# Refining a two-helix minibinder against a bacterial decarboxylase

The starting design was a 65-residue minibinder set against a largely helical surface of a bacterial 2-oxo-4-hydroxy-4-carboxy-5-ureidoimidazoline decarboxylase.

Target sequence: MRLEDLNALDEESAARQFLRCCGSSRWTRLMAAARPFASAEAMALVADAKWSALDREDWLEAFAAHPKIGVSGSHRPGGSRGPAGSDWSRGKDAERWSDQEQAGVADAAEATRRRLAEANREYQARFGYIFIVCATGRTAGEMLDILERRLKNDEAGEIQLAAEEQRRITRLRLAKLLEADQDTTT

Starting binder: NSPSDAGLSPEQRKRKRKLKEALTEILVAKYKEVTKAFEEGKITWKERKELVMALADAAQAVPRA

A model of the two together, with the target as the first chain:
Amino acid sequence: MRLEDLNALDEESAARQFLRCCGSSRWTRLMAAARPFASAEAMALVADAKWSALDREDWLEAFAAHPKIGVSGSHRPGGSRGPAGSDWSRGKDAERWSDQEQAGVADAAEATRRRLAEANREYQARFGYIFIVCATGRTAGEMLDILERRLKNDEAGEIQLAAEEQRRITRLRLAKLLEADQDTTT
Amino acid sequence: NSPSDAGLSPEQRKRKRKLKEALTEILVAKYKEVTKAFEEGKITWKERKELVMALADAAQAVPRA
Repeated sequence: MRLEDLNALDEESAARQFLRCCGSSRWTRLMAAARPFASAEAMALVADAKWSALDREDWLEAFAAHPKIGVSGSHRPGGSRGPAGSDWSRGKDAERWSDQEQAGVADAAEATRRRLAEANREYQARFGYIFIVCATGRTAGEMLDILERRLKNDEAGEIQLAAEEQRRITRLRLAKLLEADQDTTT
Repeated sequence: NSPSDAGLSPEQRKRKRKLKEALTEILVAKYKEVTKAFEEGKITWKERKELVMALADAAQAVPRA
């Protein structure tokens, strides 16, 4: 949608649009109340400030909403396995490999997936929330390396890094929100 | 239009908008510098948080001036 249209929405409609970007109910209301924004960059500045001012419970609410921003409470697949919520949705690759490369990549991908699942369980057991990482432009191996390093952090340091990763996700989704209904007719 | 725009000419409203945009651009440029410094490890998360909150407060105070 255009920024002008977002600025013109009623407060509740605007909060619903912001909920697509971040799962903190308080953050969405703060953003809706902070309109009008002069630019996408001014909105990003306010988004960062409002996010940084939230308390721990507001941050945890946002973390728990992954990957189901905008559908919380009514979309619960009963008995589905892990709400880890990413690995099987991303298992598709373009088939363009030679037989030996496919075999080697498959073996590495399987070991990486297994370690990711183990490390995610350890992370959640240690910190009490799921592993949050901005996945744009990162491989499964890179995310595993990040996860293993972050597992060594203390709790006070780790929640700040998780909040930073959520901030990056929110920023990308705010950009997508402003582009989603762009008409390219000239 | 806001109540503070009542009685302004079209030229006065345009000038007010341009001033607000220019001040916001300055604050946004500082925000980008702060964020880059944080991503490069030159400042801590806490330092970035304090700076970003101050910049956002200043941006929201622009209509008061």

From the binder's first helix, Val28 and Lys32 lay against target Glu41, Tyr31 hydrogen-bonded to target Asp48, and Phe38 met target Glu164. From the second, Trp45 reached target Trp59, Arg48 formed a salt bridge with target Asp48, and Val52, Met53, Leu55 and Ala56 covered the target helix running through Leu45, Ala49 and Ala53.

All structures and outcomes here were computed, and none was tested by experiment. Each variant was made from, and compared with, the current lead, initially the starting design. Mutations always refer to the binder.

## Variant 1

The predicted effect of Val28 to Gln with Trp45 to Leu was to weaken binding. Val28 had rested on target Glu41 and Ala42, and Trp45 on target Trp59, Gln160 and Glu164. The variant could not be placed reliably, so a more polar residue at 28 and a smaller one at 45 were both possible causes.

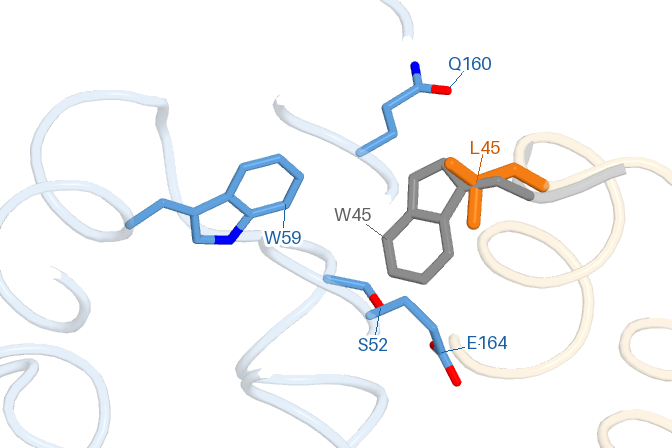
Trp45 to Leu, overlaid on the earlier pose, with the old side chain gray, the new one orange, and target Ser52, Trp59, Gln160 and Glu164 blue. Here and below, any dashes link polar atoms that lie close in one sampled model; the discussion ignores those that don't recur across predictions.

## Variant 2

After Lys32 to Arg and Phe38 to Trp, the binder was predicted to bind more loosely. Both mutations enlarged first-helix side chains that had faced target glutamates, Glu41 and Glu164 respectively. No dependable binding geometry emerged to show which was responsible.

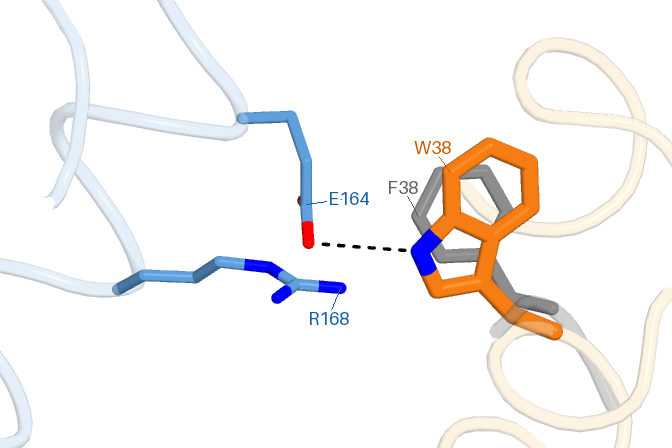
Phe38 to Trp, with target Glu164 and Arg168.

## Variant 3

With Met53 to Ile, the binder's modelled hold on the target became much tighter. Methionine had touched target Ala53, whereas isoleucine reached Ala49 as well. Alanines leave a shallow nonpolar surface, which a compact, branched side chain probably covered better than a long, flexible one. This variant became the current lead.

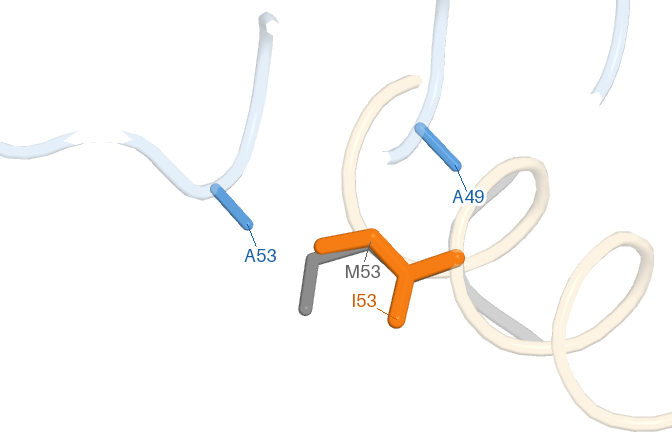
Met53 to Ile, with target Ala49 and Ala53.

## Variant 4

By prediction, Tyr31 to His with Glu50 to Thr made binding much weaker. Histidine kept the hydrogen bond to target Asp48 but no longer reached target Ala44, while position 50 stayed clear of the target. Elsewhere, binder Arg48 lost its salt bridge and Leu55 left target Leu45. Binder Glu39 paired with target Arg168 but also approached the like-charged Glu164. The smaller ring may have supported its neighbors less well, although it was not tested alone.

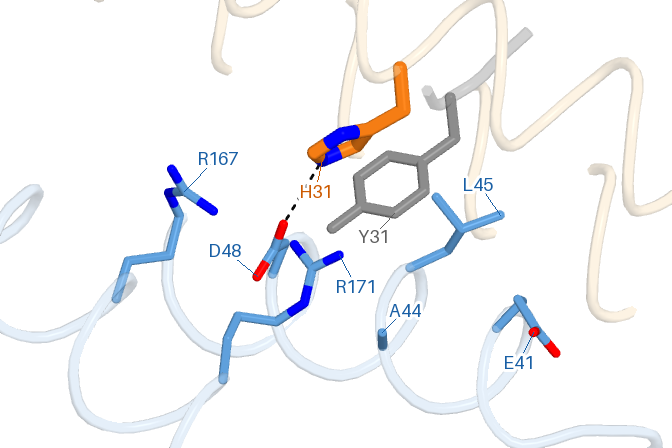
Tyr31 to His, with target residues including Ala44, Leu45 and Asp48.

## Variant 5

Tyr31 to Phe, together with Arg64 to Gln, greatly weakened predicted binding. Phenylalanine lacks the hydroxyl with which tyrosine could bond to target Asp48, and Arg64 had made no lasting contact. That made the hydroxyl a plausible cause, but the variant's placement was too uncertain to confirm it.

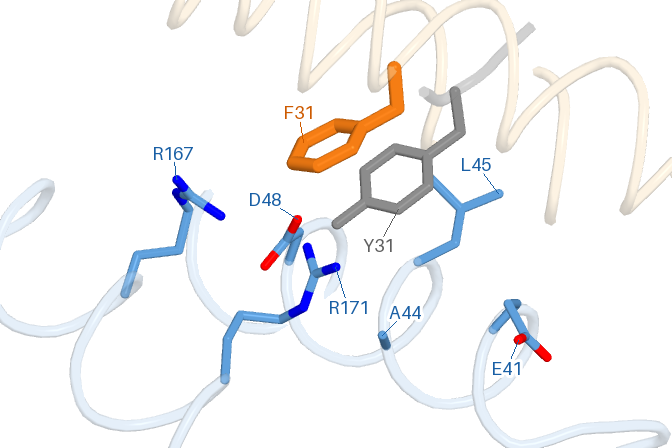
Tyr31 to Phe, with target residues including Leu45, Asp48 and Arg171.

## Variant 6

After Phe38 to Lys, the binder was expected to bind far more loosely. The ring had lain against target Glu164, but lysine, despite its complementary charge, found no stable partner. Binder Trp45 took up contact with Glu164 and left target Trp59. A nearby opposite charge was evidently no guarantee of a salt bridge.

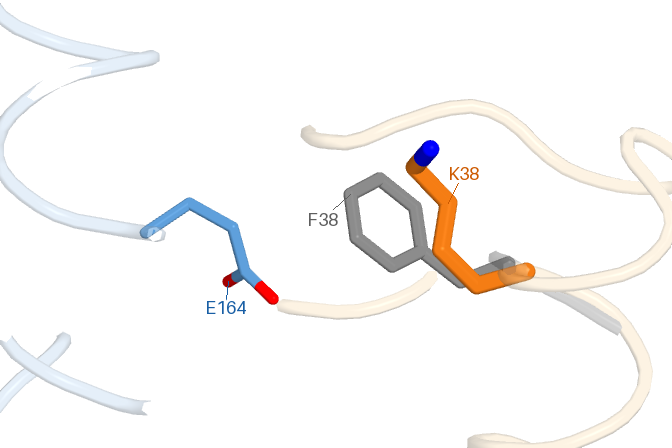
Phe38 to Lys, with target Glu164.

## Variant 7

The mutations Thr35 to Gln and Ala56 to Leu left the computed hold much looser. Thr35 had only grazed target Asp48 and Arg167, whereas Ala56 had nestled against target Leu45 and Val46. Leucine may have crowded this close approach, though without a trustworthy pose the two mutations could not be told apart.

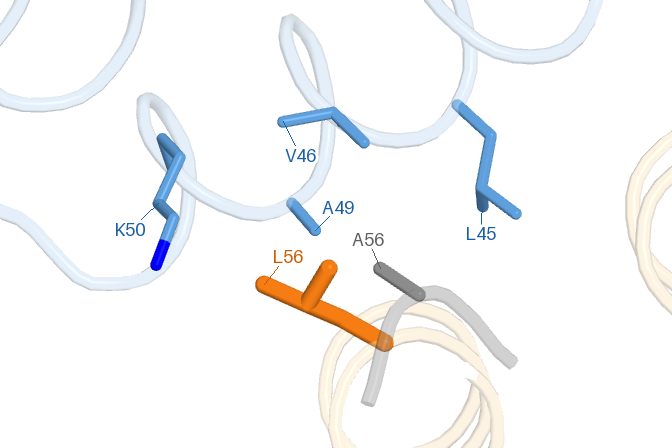
Ala56 to Leu, with target Leu45, Val46, Ala49 and Lys50.

## Variant 8

On the prediction for Phe38 to Lys with Arg64 to Val, binding was weaker. Lys38 again failed to engage the target, and binder Trp45 again traded target Trp59 for Glu164. The loss was milder than with Lys38 alone, which the contacts did not explain, since neither residue at 64 held the target.

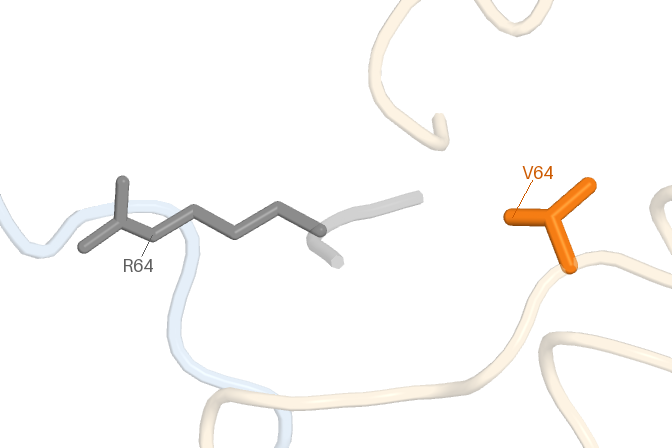
Arg64 to Val, with the old binder overlaid on the new pose and no target residue near enough to draw.

## Variant 9

What Phe38 to Leu and Ile53 to Gln did to predicted binding was weaken it sharply. One removed the ring beside target Glu164, and the other put a polar amide where isoleucine had covered target Ala49 and Ala53. Either could have been costly, and the binder's position was left unresolved.

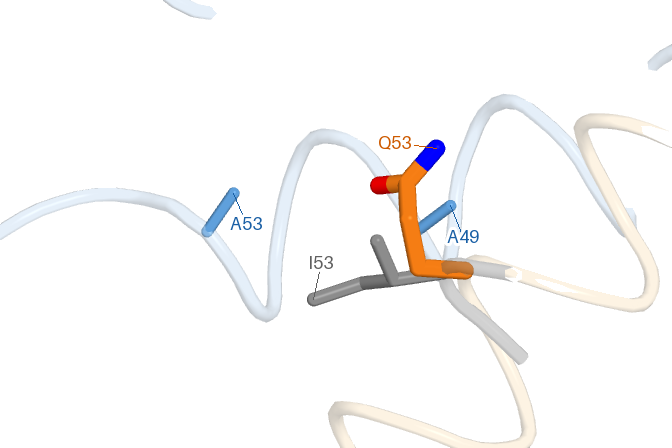
Ile53 to Gln, with target Ala49 and Ala53.

## Variant 10

After Arg48 to Lys, modelled binding was far looser. Arginine had bridged to target Asp48 while lying against the like-charged Arg167; lysine paired with target Glu164 instead. Charge was conserved, so the position probably depended on arginine's reach and its flat guanidinium group, which can stack against another arginine.

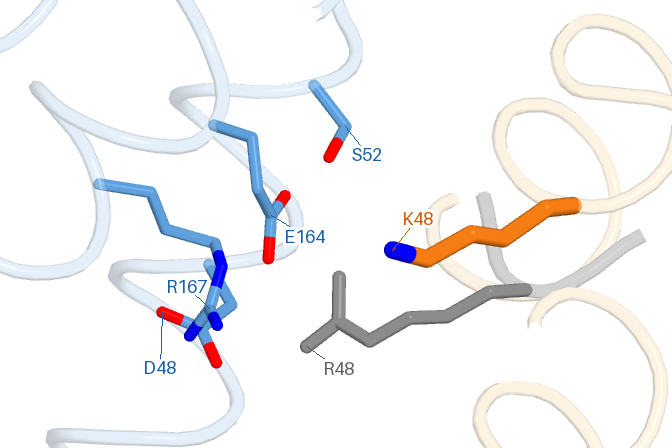
Arg48 to Lys, with target Asp48, Ser52, Glu164 and Arg167.

## Variant 11

With Ile26 to Lys and Lys32 to Arg, the predicted hold was tighter. Position 26 remained away from the target, while Arg32 turned simple packing against target Glu41 into a salt bridge. That bridge was a plausible source of the gain, although Arg32 was never tried alone and had appeared in the unsuccessful variant 2. Both mutations passed into the current lead.

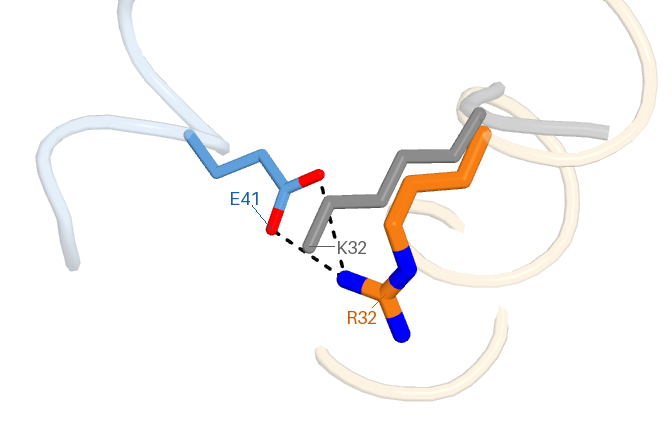
Lys32 to Arg, with target Glu41.

## Variant 12

According to the prediction, Leu55 to Ile with Ala56 to Trp made binding much weaker. Ile55 stayed on target Leu45, but Trp56 left that residue and spread over target Val46, Ala49 and Lys50. The binder shifted, gaining contacts with target Gln160 and Leu161 but losing those with Trp59 and Glu164, and its Ile53 slipped off target Ala49. As in variant 7, bulk at 56 may have prevented close seating.

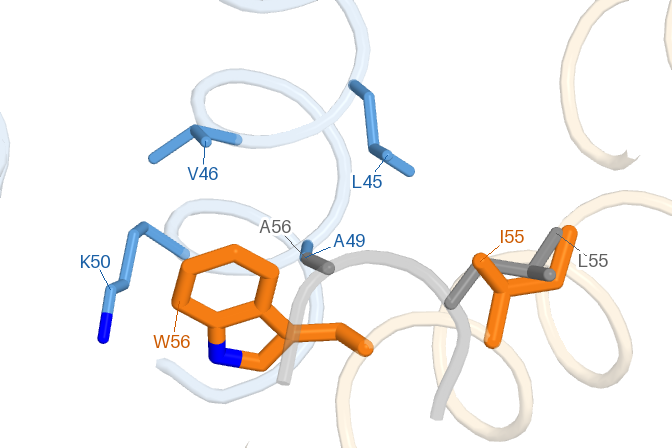
Ala56 to Trp and Leu55 to Ile, with target Leu45, Val46, Ala49 and Lys50.

## Variant 13

The computed effect of Thr35 to Leu with Pro63 to Ala was to strengthen binding. Position 35 still only brushed the target, but Ala63 met target Pro36, which the proline had not held. Binder Thr24, Gln60 and Arg64 also engaged target Ala38, Ala34 and the backbone of Ala33, respectively. In exchange, binder Phe38 left target Glu164, and Tyr31 gave up target Ala44 and Arg171.

Proline lacks a backbone NH for helical hydrogen bonding, so its removal may have let the end of the second helix settle, though Leu35 could have contributed. The current lead gained both mutations.

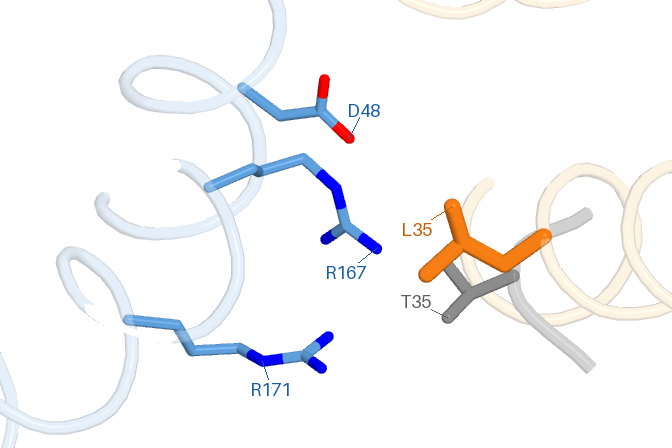
Thr35 to Leu, with target Asp48, Arg167 and Arg171.

## Variant 14

After Val28 to Asp and Ile53 to Phe, the binder was predicted to bind much more loosely. Asp28 hydrogen-bonded to target Ser39 but lost Ala42 and placed a negative charge beside target Glu41. Phe53 extended beyond target Ala49 to Ser52 and Ala53. Repulsion or excess bulk may have outweighed the added contacts.

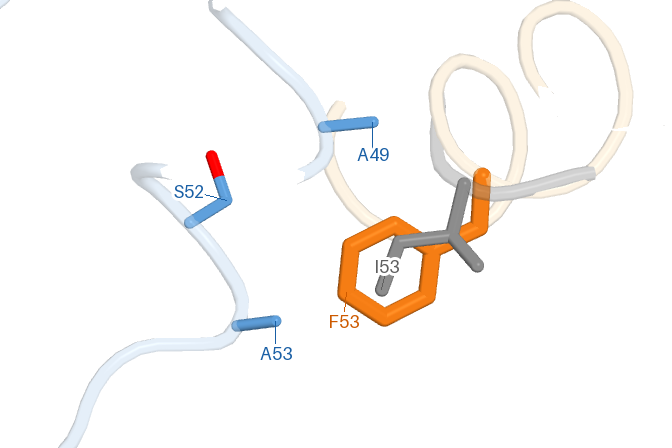
Ile53 to Phe, with target Ala49, Ser52 and Ala53.

## Variant 15

With Arg48 to Asp and Gln60 to Phe, the expected hold loosened greatly. The first mutation reversed the charge that had paired with target Asp48, and the second replaced a side chain lying on target Ala34 and Val46. Repulsion between the aspartates was a reasonable explanation, but no convincing pose was available to support it.

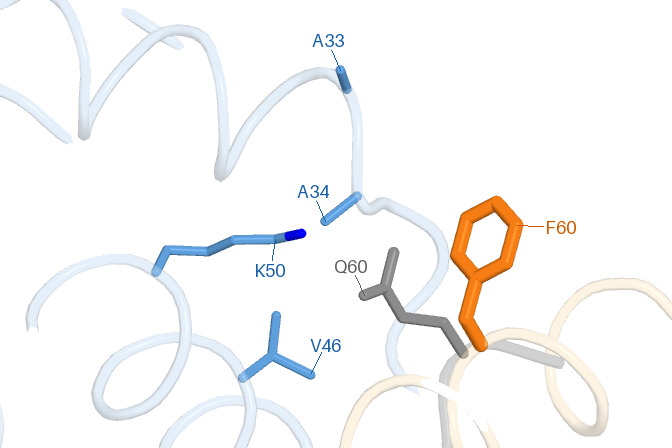
Gln60 to Phe, overlaid on the earlier pose, with target Ala33, Ala34, Val46 and Lys50.

## Variant 16

By prediction, Lys26 to Glu with Glu39 to Asp made binding essentially no different. Neither first-helix position engaged the target before or after, which probably explained the tolerance. Binder Trp45 lost contact with target Trp59 at no apparent cost. The current lead was retained.

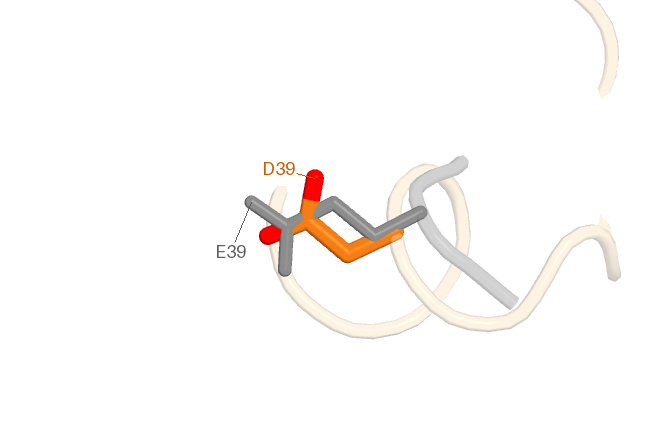
Glu39 to Asp, with no target residue close enough to show.

## The final design

Variant 13 was the best overall, with a confidently modelled interface and much stronger predicted binding than the start. It carried Ile26 to Lys, Lys32 to Arg, Thr35 to Leu, Met53 to Ile and Pro63 to Ala, although Arg32's salt bridge was not among its steady contacts.

Final binder: NSPSDAGLSPEQRKRKRKLKEALTEKLVAKYREVLKAFEEGKITWKERKELVIALADAAQAVARA

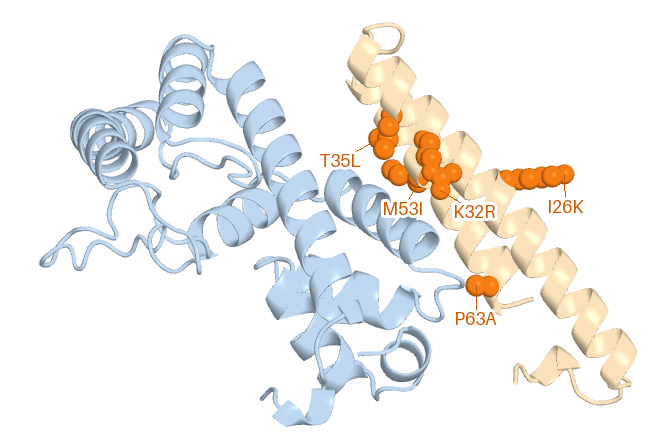
The final complex, with the target pale blue, the binder pale orange, and side chains that differ from the start as orange spheres.

## What this target wants from a binder

The predictions favored close nonpolar packing over target Leu45, Val46 and Ala49, supplied by binder Val52, Ile53, Leu55 and a small Ala56. Beside this patch, target Asp48 was best served by binder Arg48 and Tyr31. Binder Val28 near target Ala42 and Trp45 near target Trp59 covered the flanks, while alanine at 63 accompanied an extension onto target Ala33 to Pro36.

Single mutations gave the clearest guidance: prefer isoleucine to methionine at binder position 53, and avoid lysine at 38 and 48. Paired mutations argued more tentatively against bulk at 56, polar residues at 28, glutamine or phenylalanine at 53, and replacing Tyr31.